# Mutating an antibody Fv against ribonuclease VapC9

Target, bacterial ribonuclease VapC9: MNSPVRCVVDASVAIKLFIEQEGSEQAEVLFAKLSTGPDTELYVPELFYAECANVLWQYVRRANYPATDAKASLVRLKALALQRVAIPELVNEALDIAIAHNISAYDACYVELSERLKVPLVTADSKLIRALEGTNYQVLSLTTFPPLNSNG

Starting Fv, numbered sequentially along each chain: VH: QVQLVQSGAEVKKPGASVKVSCKASGYTFTNHSINWVRQAPGQGLEWMGWINPNSGNTNYAQKVQGRVTMTADTSTSTAYMDLRSLRSDDTAVYYCARLQFYDDDDSLTYSVVWGQGTTVTVSS VL: DIVMTQTPLSLSVTPGQPASISCKSSQSFRSPFARYRLYWYLQKPGQPPQLLIYEVSKRASGVPDRFSGSGSGTDFTLKISRVEAEDVGIYYCMQRGLWLYTFGQGTKVEIK

Folding the sequences together gives this model.
Amino acid sequence: MNSPVRCVVDASVAIKLFIEQEGSEQAEVLFAKLSTGPDTELYVPELFYAECANVLWQYVRRANYPATDAKASLVRLKALALQRVAIPELVNEALDIAIAHNISAYDACYVELSERLKVPLVTADSKLIRALEGTNYQVLSLTTFPPLNSNG
Amino acid sequence: QVQLVQSGAEVKKPGASVKVSCKASGYTFTNHSINWVRQAPGQGLEWMGWINPNSGNTNYAQKVQGRVTMTADTSTSTAYMDLRSLRSDDTAVYYCARLQFYDDDDSLTYSVVWGQGTTVTVSS
Amino acid sequence: DIVMTQTPLSLSVTPGQPASISCKSSQSFRSPFARYRLYWYLQKPGQPPQLLIYEVSKRASGVPDRFSGSGSGTDFTLKISRVEAEDVGIYYCMQRGLWLYTFGQGTKVEIK
């Protein structure tokens, strides 16, 4: 539980820090590892911030989430010590991945970053997980991280 | 419309088991944990545990650890709570509930939803 | 385990008067991201519980603004500025810790 972790995270995971929903505890445990020392590295492509803003906007518009809370959440999100990667570095390979697996180029940026860094992509997006079933990509569901069972 | 519909009332003798069902509709069953909460007559709410239908992971309250099993059948979108070795103080209304406030599915809706409750009476 | 203690356990209130319910936790449960997962429910007679307040002070959809929540640390309060007949029932605070849920004992609110 306290071991350092190196992974790519996406907007579906990060938003759970600020909007209470299924998986919020798992997301909090994962992101709390940023404070345990220099060995924990959470990576995002820079489009991540626009995606988080869009998700927050959808909750404000469709779920009556307070706009002031959405703005504060974005401020806190930007303050997290995430390792950011510029989109132009990813897009050629991301396009190949998107075509091969019929996923969006946005999602493919996360997948390419995971491949390039040789670390898992942790996501709460079940459609993305399903689209990449049977591939060699390291895509982990947030709900499996960390395990809750007391088997060891 | 999100709904949780529970099985009917049960009358049991001490030492028996009871299995209460909770059928979900109106959302993607595997995206949300199902909690079980009970309420003895004239008493407060007592959380019993939850199951994640996607992973099969469970977490049980200490008081019922060892006597309860929570399961989920994704083909029927139904959660189950099986309580064994019943005692008279297990007499209660048993609720299933989705207790997370916001959804993360395509609807982007939010809800806390409770089933209608299932009365379980344990008497000799 | 965290214990949630409500006071009072029973209130008898003249219609139109305020009511205040305290919920005290045995220890802090603030998340690393400065959230308190503290909820208030109302259980009307013969009904399942219904959500009133989430995250200490945020009203659920459709909840009248006469209901307000506040608190931090280990001390939390639900206030009803003017009690109406429809507010009768048992009020519960609930905390959600890491993977665990704990209810307070309940506060029964009645009209005098």

All structures and binding effects here are computed, not measured.

## Mutant 1

What happens on changing VH asparagine 31 to aspartate, tyrosine 102 to phenylalanine and aspartate 103 to tyrosine? Asn31 is peripheral, Tyr102 lies against target Ile19, Tyr59, Ala63 and Tyr65, and Asp103's backbone hydrogen-bonds to target Tyr59.

Result: Predicted affinity is lower. No reliable pose emerges to show why.

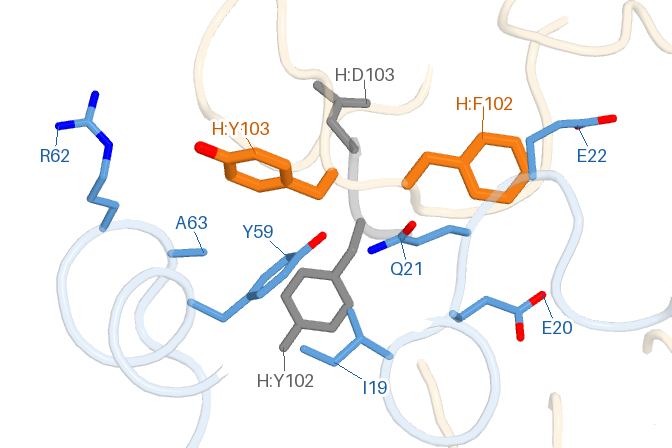
VH Tyr102 to Phe and Asp103 to Tyr near target Ile19 and Tyr59, with old side chains gray, new ones orange and the target blue. Dashes in these pictures mark polar contacts in a single prediction; only those that persist from model to model count as bonds in the text.

## Mutant 2

What about VH threonine 58 to valine, VH aspartate 106 to lysine and VL proline 32 to valine? Thr58 has no stable contact, Asp106 pairs with target Lys127, and Pro32 touches target Ala32.

Result: This is a poorer predicted binder. Its placement is uncertain, but target Lys127 may repel the new lysine.

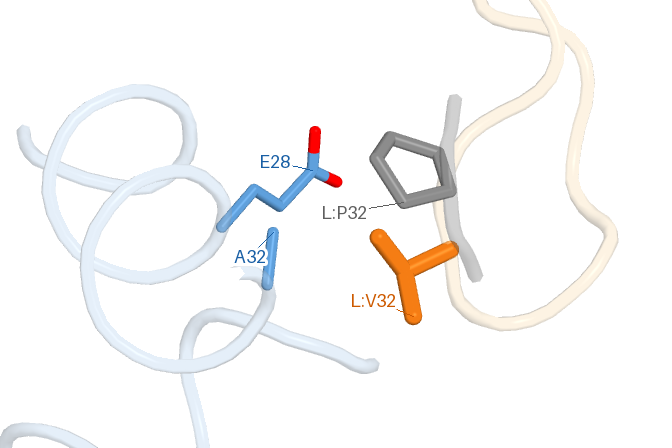
VL Pro32 to Val, overlaid on the parent's pose near target Glu28 and Ala32.

## Mutant 3

How do VH asparagine 57 to serine, VH tyrosine 110 to isoleucine and VL arginine 37 to histidine fare? Asn57 is peripheral, Tyr110 touches target Ala63, and Arg37 forms salt bridges with target Glu20 and Glu28.

Result: They are expected to reduce affinity greatly. No pose is convincing; histidine, mostly neutral, probably cannot maintain those bridges.

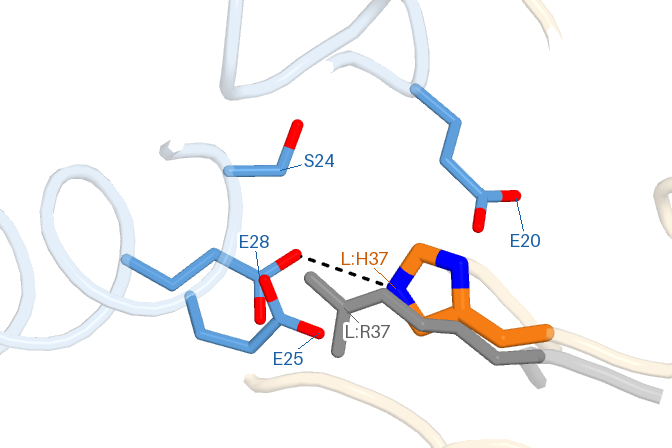
VL Arg37 to His near target Glu20 and Glu28.

## Mutant 4

What follows from VH serine 33 to aspartate, VL arginine 35 to lysine and VL tyrosine 39 to tryptophan? Ser33 hydrogen-bonds to target Glu22, Arg35 pairs with target Glu20 and Glu28, and Tyr39 grazes that Glu20.

Result: Predicted affinity is much lower, with no dependable pose. Placing aspartate beside target Glu22 may contribute.

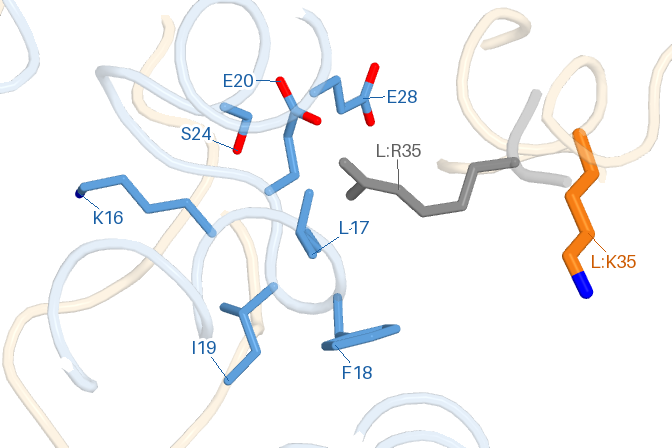
VL Arg35 to Lys, overlaid on the parent's pose near target Glu20 and Glu28.

## Mutant 5

What comes of VH asparagine 54 to lysine, VH tyrosine 110 to arginine and VL tyrosine 39 to aspartate? Asn54 skims target Thr143, Tyr110 meets target Ala63, and Tyr39 borders target Glu20.

Result: The mutant is a far poorer predicted binder. Its pose is unresolved, though target Glu20 could repel the added aspartate.

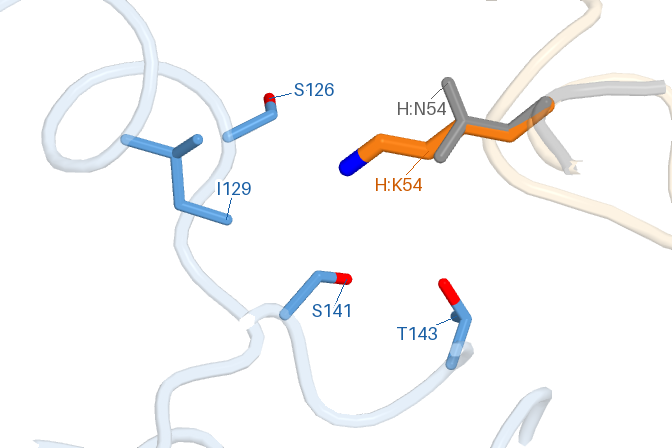
VH Asn54 to Lys, overlaid on the parent's pose near target Thr143.

## Mutant 6

What do VH aspartate 104 to isoleucine, VH leucine 108 to arginine and VL proline 32 to methionine do? Asp104 pairs with target Lys16, Leu108 rests against target Gln58, Tyr59 and Arg62, and Pro32 meets target Ala32.

Result: They are expected to reduce affinity. Without a trustworthy pose, a lost salt bridge and repulsion from target Arg62 are only plausible causes.

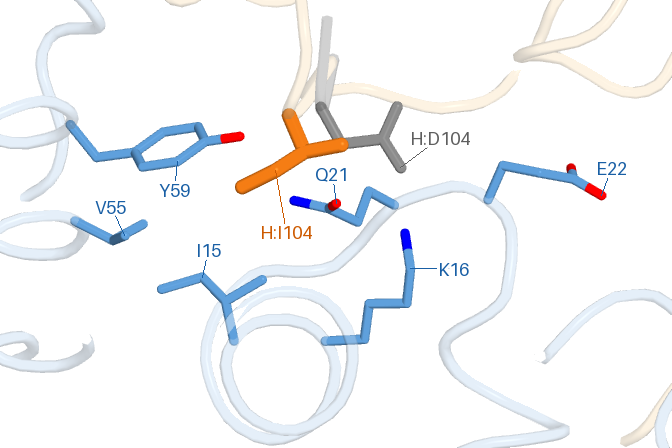
VH Asp104 to Ile near target Lys16 and Gln21.

## Mutant 7

How about VH aspartate 104 to serine, VH tyrosine 110 to isoleucine and VL tyrosine 39 to phenylalanine? The originals contact target Lys16, Ala63 and, faintly, Glu20, respectively.

Result: Predicted affinity is lower and the pose uncertain. Serine is polar but uncharged, so it probably suits target Lys16 less well.

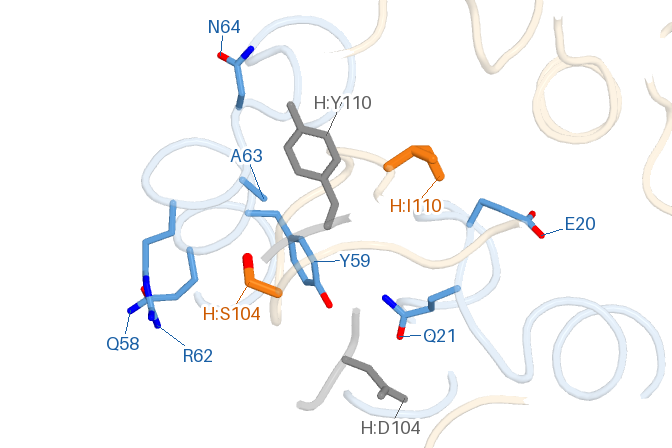
VH Asp104 to Ser and Tyr110 to Ile, overlaid on the parent's pose near target Gln21 and Ala63.

## Mutant 8

What happens with VH histidine 32 to tyrosine, asparagine 54 to glutamate and glutamine 100 to lysine? His32 and Asn54 graze target Glu22 and Thr143, respectively; Gln100 touches target Gln21 and hydrogen-bonds to Glu22.

Result: Predicted affinity is much higher, and this mutant becomes the parent. VH Lys100 forms salt bridges with target Glu20 and Glu25, VH Tyr32 leans on target Glu22, and VH Glu54 hydrogen-bonds to target Thr143. Matching the acidic patch with a positive charge likely helps, although no mutation is tested alone.

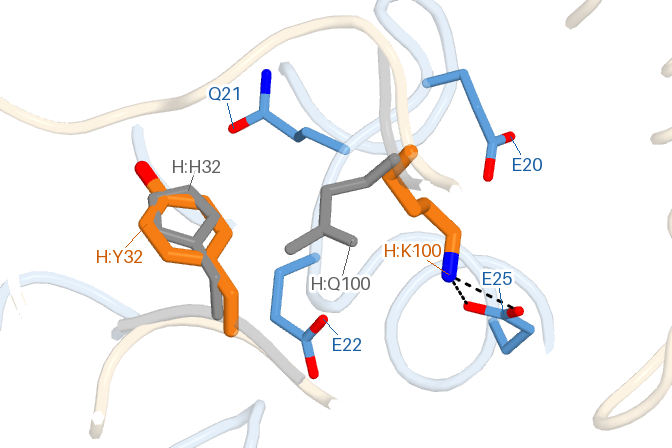
VH Gln100 to Lys and His32 to Tyr near target Glu20, Glu22 and Glu25.

## Mutant 9

How does this parent respond to VH tyrosine 102 to leucine, VL phenylalanine 33 to histidine and VL arginine 96 to threonine? Tyr102 adjoins target Ile19 and Tyr59, Phe33 contacts target Leu17, Phe31 and Leu80, and Arg96 pairs with target Glu20, Glu25 and Glu28.

Result: A much poorer predicted binder emerges, without a credible pose. Both hydrophobic packing and charge pairing probably suffer.

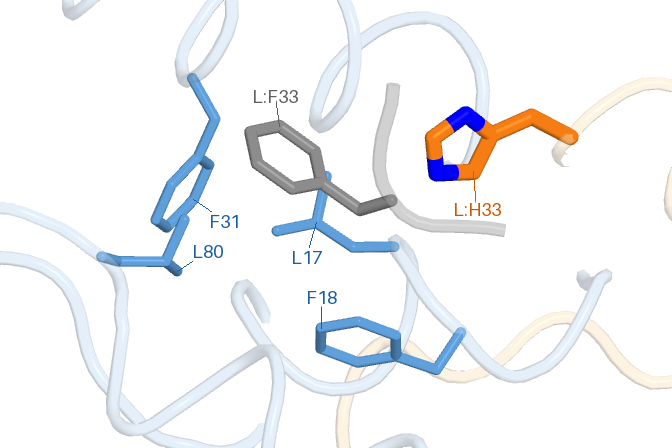
VL Phe33 to His, overlaid on the parent's pose near target Leu17, Phe31 and Leu80.

## Mutant 10

What about VH threonine 58 to aspartate, VL phenylalanine 33 to tyrosine and VL tyrosine 39 to asparagine? Thr58 and Tyr39 skim target Pro147 and Glu20, respectively, while Phe33 occupies the hydrophobic patch around target Phe31.

Result: Predicted affinity is far lower. VL Tyr33 meets target Leu17 and Glu28 but leaves Phe31 and Leu80, suggesting that its hydroxyl suits the patch poorly. The other new residues make no lasting contact.

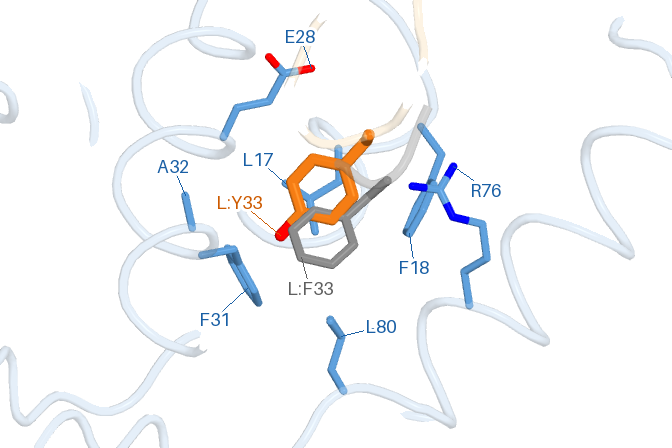
VL Phe33 to Tyr near target Leu17, Glu28 and Phe31.

## Mutant 11

What follows from VH asparagine 52 to histidine, VH tyrosine 102 to arginine and VL arginine 37 to tyrosine? Asn52 hydrogen-bonds to target Thr143's backbone, Tyr102 sits against target Ile19 and Tyr59, and Arg37 bridges target Glu20 and Glu28.

Result: These mutations are expected to reduce affinity sharply. The pose shifts, VH Arg102 moves to target Glu22 and Ala124, and VL Tyr37 offers a hydrogen bond instead of salt bridges. Losing both anchors may explain the shift.

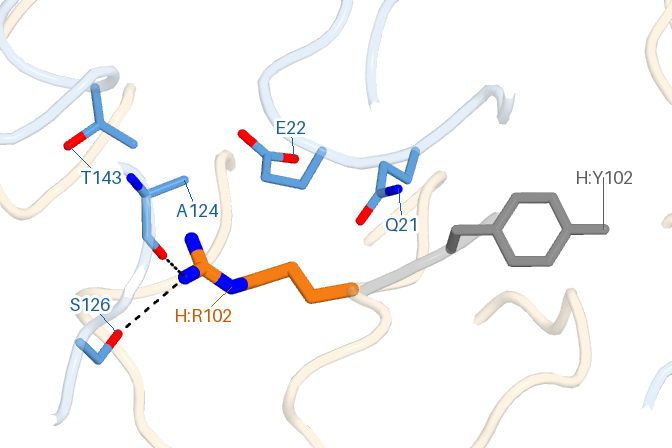
VH Tyr102 to Arg near target Glu22 and Ala124, with the parent overlaid on the new pose.

## Mutant 12

How do VH serine 33 to arginine, asparagine 57 to proline and leucine 108 to arginine fare? Ser33 hydrogen-bonds to target Glu22, Asn57 to target Thr144's backbone, and Leu108 covers target Gln58, Tyr59 and Arg62.

Result: This is a far poorer predicted binder. VH Arg33 gains salt bridges to target Glu22 and Glu25, but VH Pro57 and Arg108 largely disengage. Extra charge pairing apparently cannot offset those losses.

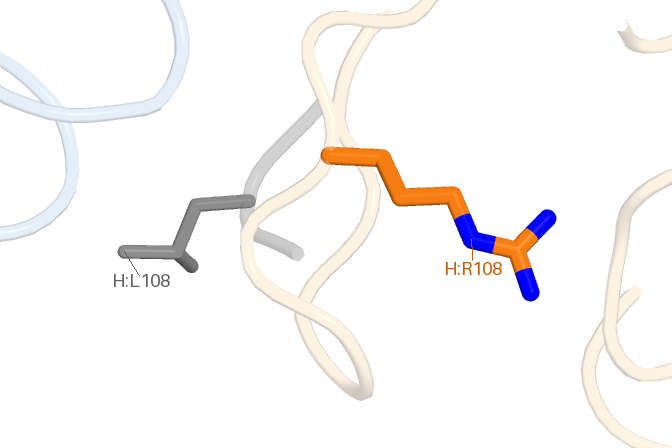
VH Leu108 to Arg, with the parent overlaid on the new pose and no target residue near enough to draw.

## Mutant 13

What comes of VH serine 55 to aspartate, phenylalanine 101 to tryptophan and aspartate 104 to glycine? Ser55 touches target Thr144, Phe101 grazes target Glu20, and Asp104 pairs with target Lys16.

Result: Predicted affinity is much lower. The new residues make faint contact at most. The lost salt bridge may matter, consistent with mutants 6 and 7.

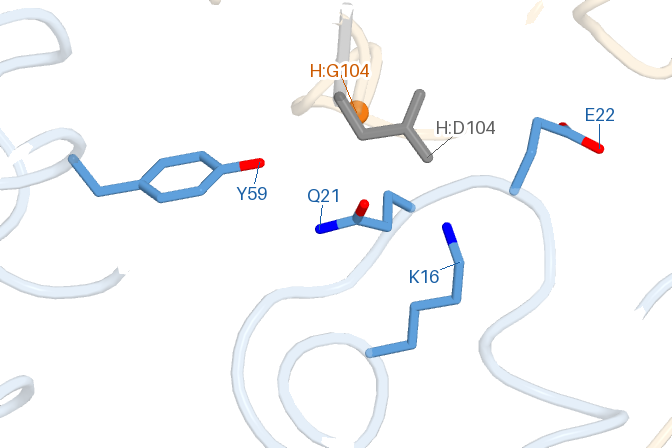
VH Asp104 to Gly near target Lys16 and Gln21.

## Mutant 14

What do VH asparagine 31 to leucine, glutamate 54 to asparagine and asparagine 59 to arginine do? Both original asparagines are peripheral, whereas Glu54 engages target Thr143 and Thr144.

Result: They are expected to reduce affinity substantially. No reliable pose is available, leaving the cause unclear.

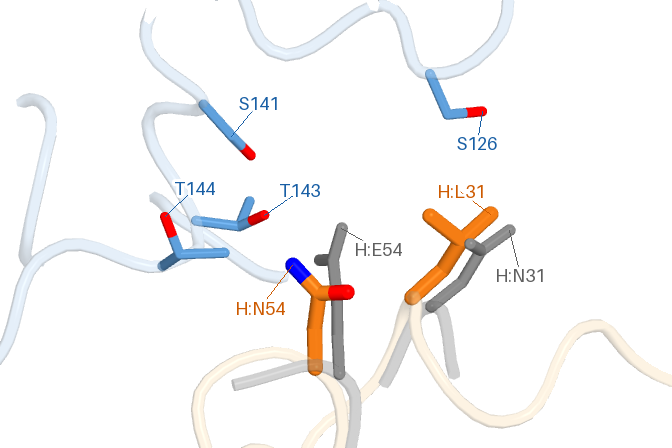
VH Glu54 to Asn and Asn31 to Leu, overlaid on the parent's pose near target Thr143 and Thr144.

## Mutant 15

How about VH threonine 58 to aspartate, VH leucine 108 to tyrosine and VL serine 31 to glutamine? Thr58 and Ser31 skim target Pro147 and Glu28, respectively; Leu108 lies along target Gln58, Tyr59 and Arg62.

Result: This better predicted binder becomes the parent. VH Tyr108 keeps leucine's partners, VL Gln31 settles against target Glu28, and VH Asp58 stays marginal. Elsewhere, hydrogen bonds are both gained and lost. Fuller packing by the larger side chains may explain the gain.

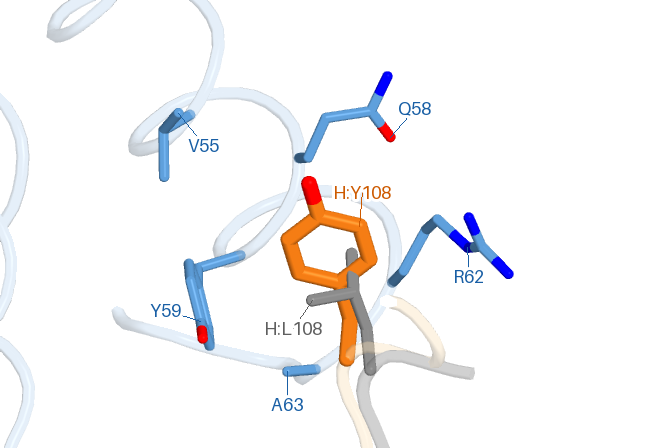
VH Leu108 to Tyr near target Gln58, Tyr59 and Arg62.

## Mutant 16

What happens with VH lysine 100 to arginine, VH phenylalanine 101 to leucine and VL arginine 30 to tyrosine? Lys100 bridges target Glu20 and Glu25, Phe101 grazes that Glu20, and Arg30 lies near the like-charged target Arg76.

Result: Predicted affinity is far lower. VL Tyr30 removes the like-charge pairing and VH Leu101 touches target Glu20, but VH Arg100 trades that glutamate for target Glu22, and neighboring packing is lost. Side-chain shape may matter alongside charge.

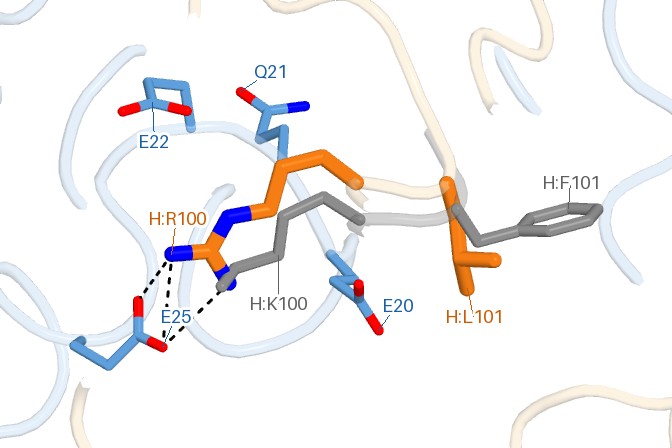
VH Lys100 to Arg and Phe101 to Leu near target Glu20, Glu22 and Glu25.

## What VapC9 wants from a binder

The best design is mutant 15, a far better predicted binder than the start. It carries VH Tyr32, Glu54, Asp58, Lys100 and Tyr108, plus VL Gln31.

Final sequence: VH: QVQLVQSGAEVKKPGASVKVSCKASGYTFTNYSINWVRQAPGQGLEWMGWINPESGNDNYAQKVQGRVTMTADTSTSTAYMDLRSLRSDDTAVYYCARLKFYDDDDSYTYSVVWGQGTTVTVSS VL: DIVMTQTPLSLSVTPGQPASISCKSSQSFRQPFARYRLYWYLQKPGQPPQLLIYEVSKRASGVPDRFSGSGSGTDFTLKISRVEAEDVGIYYCMQRGLWLYTFGQGTKVEIK

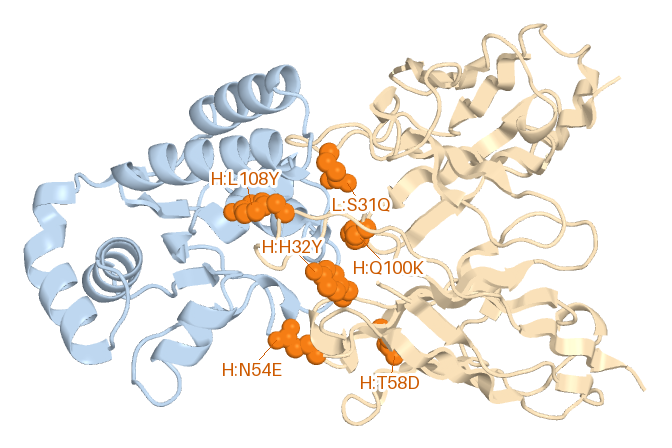
The final complex, with the target pale blue, the binder pale orange and side chains that differ from the start as orange spheres.

The predictions favor positive side chains facing target Glu20, Glu25 and Glu28, supplied by VH Lys100 and VL Arg37 and Arg96. Target Glu22 takes hydrogen bonds from small, neutral VH Ser33 and Asn52, while target Lys16 and Lys127 pair with acidic VH Asp104 and Asp106.

They also favor aromatic packing: VH Tyr102 and Tyr108 around target Tyr59, and nonpolar VL Phe33 against target Leu17, Phe31 and Leu80. Polar VH Asn57 adds hydrogen bonds to the backbone of target Thr144 and Phe145.

Because mutations come in groups, individual preferences remain inferences. The predictions argue against removing the charges at VH 104 or VL 37 and 96, making VL 33 more polar, or placing arginine at VH 100, 102 or 108.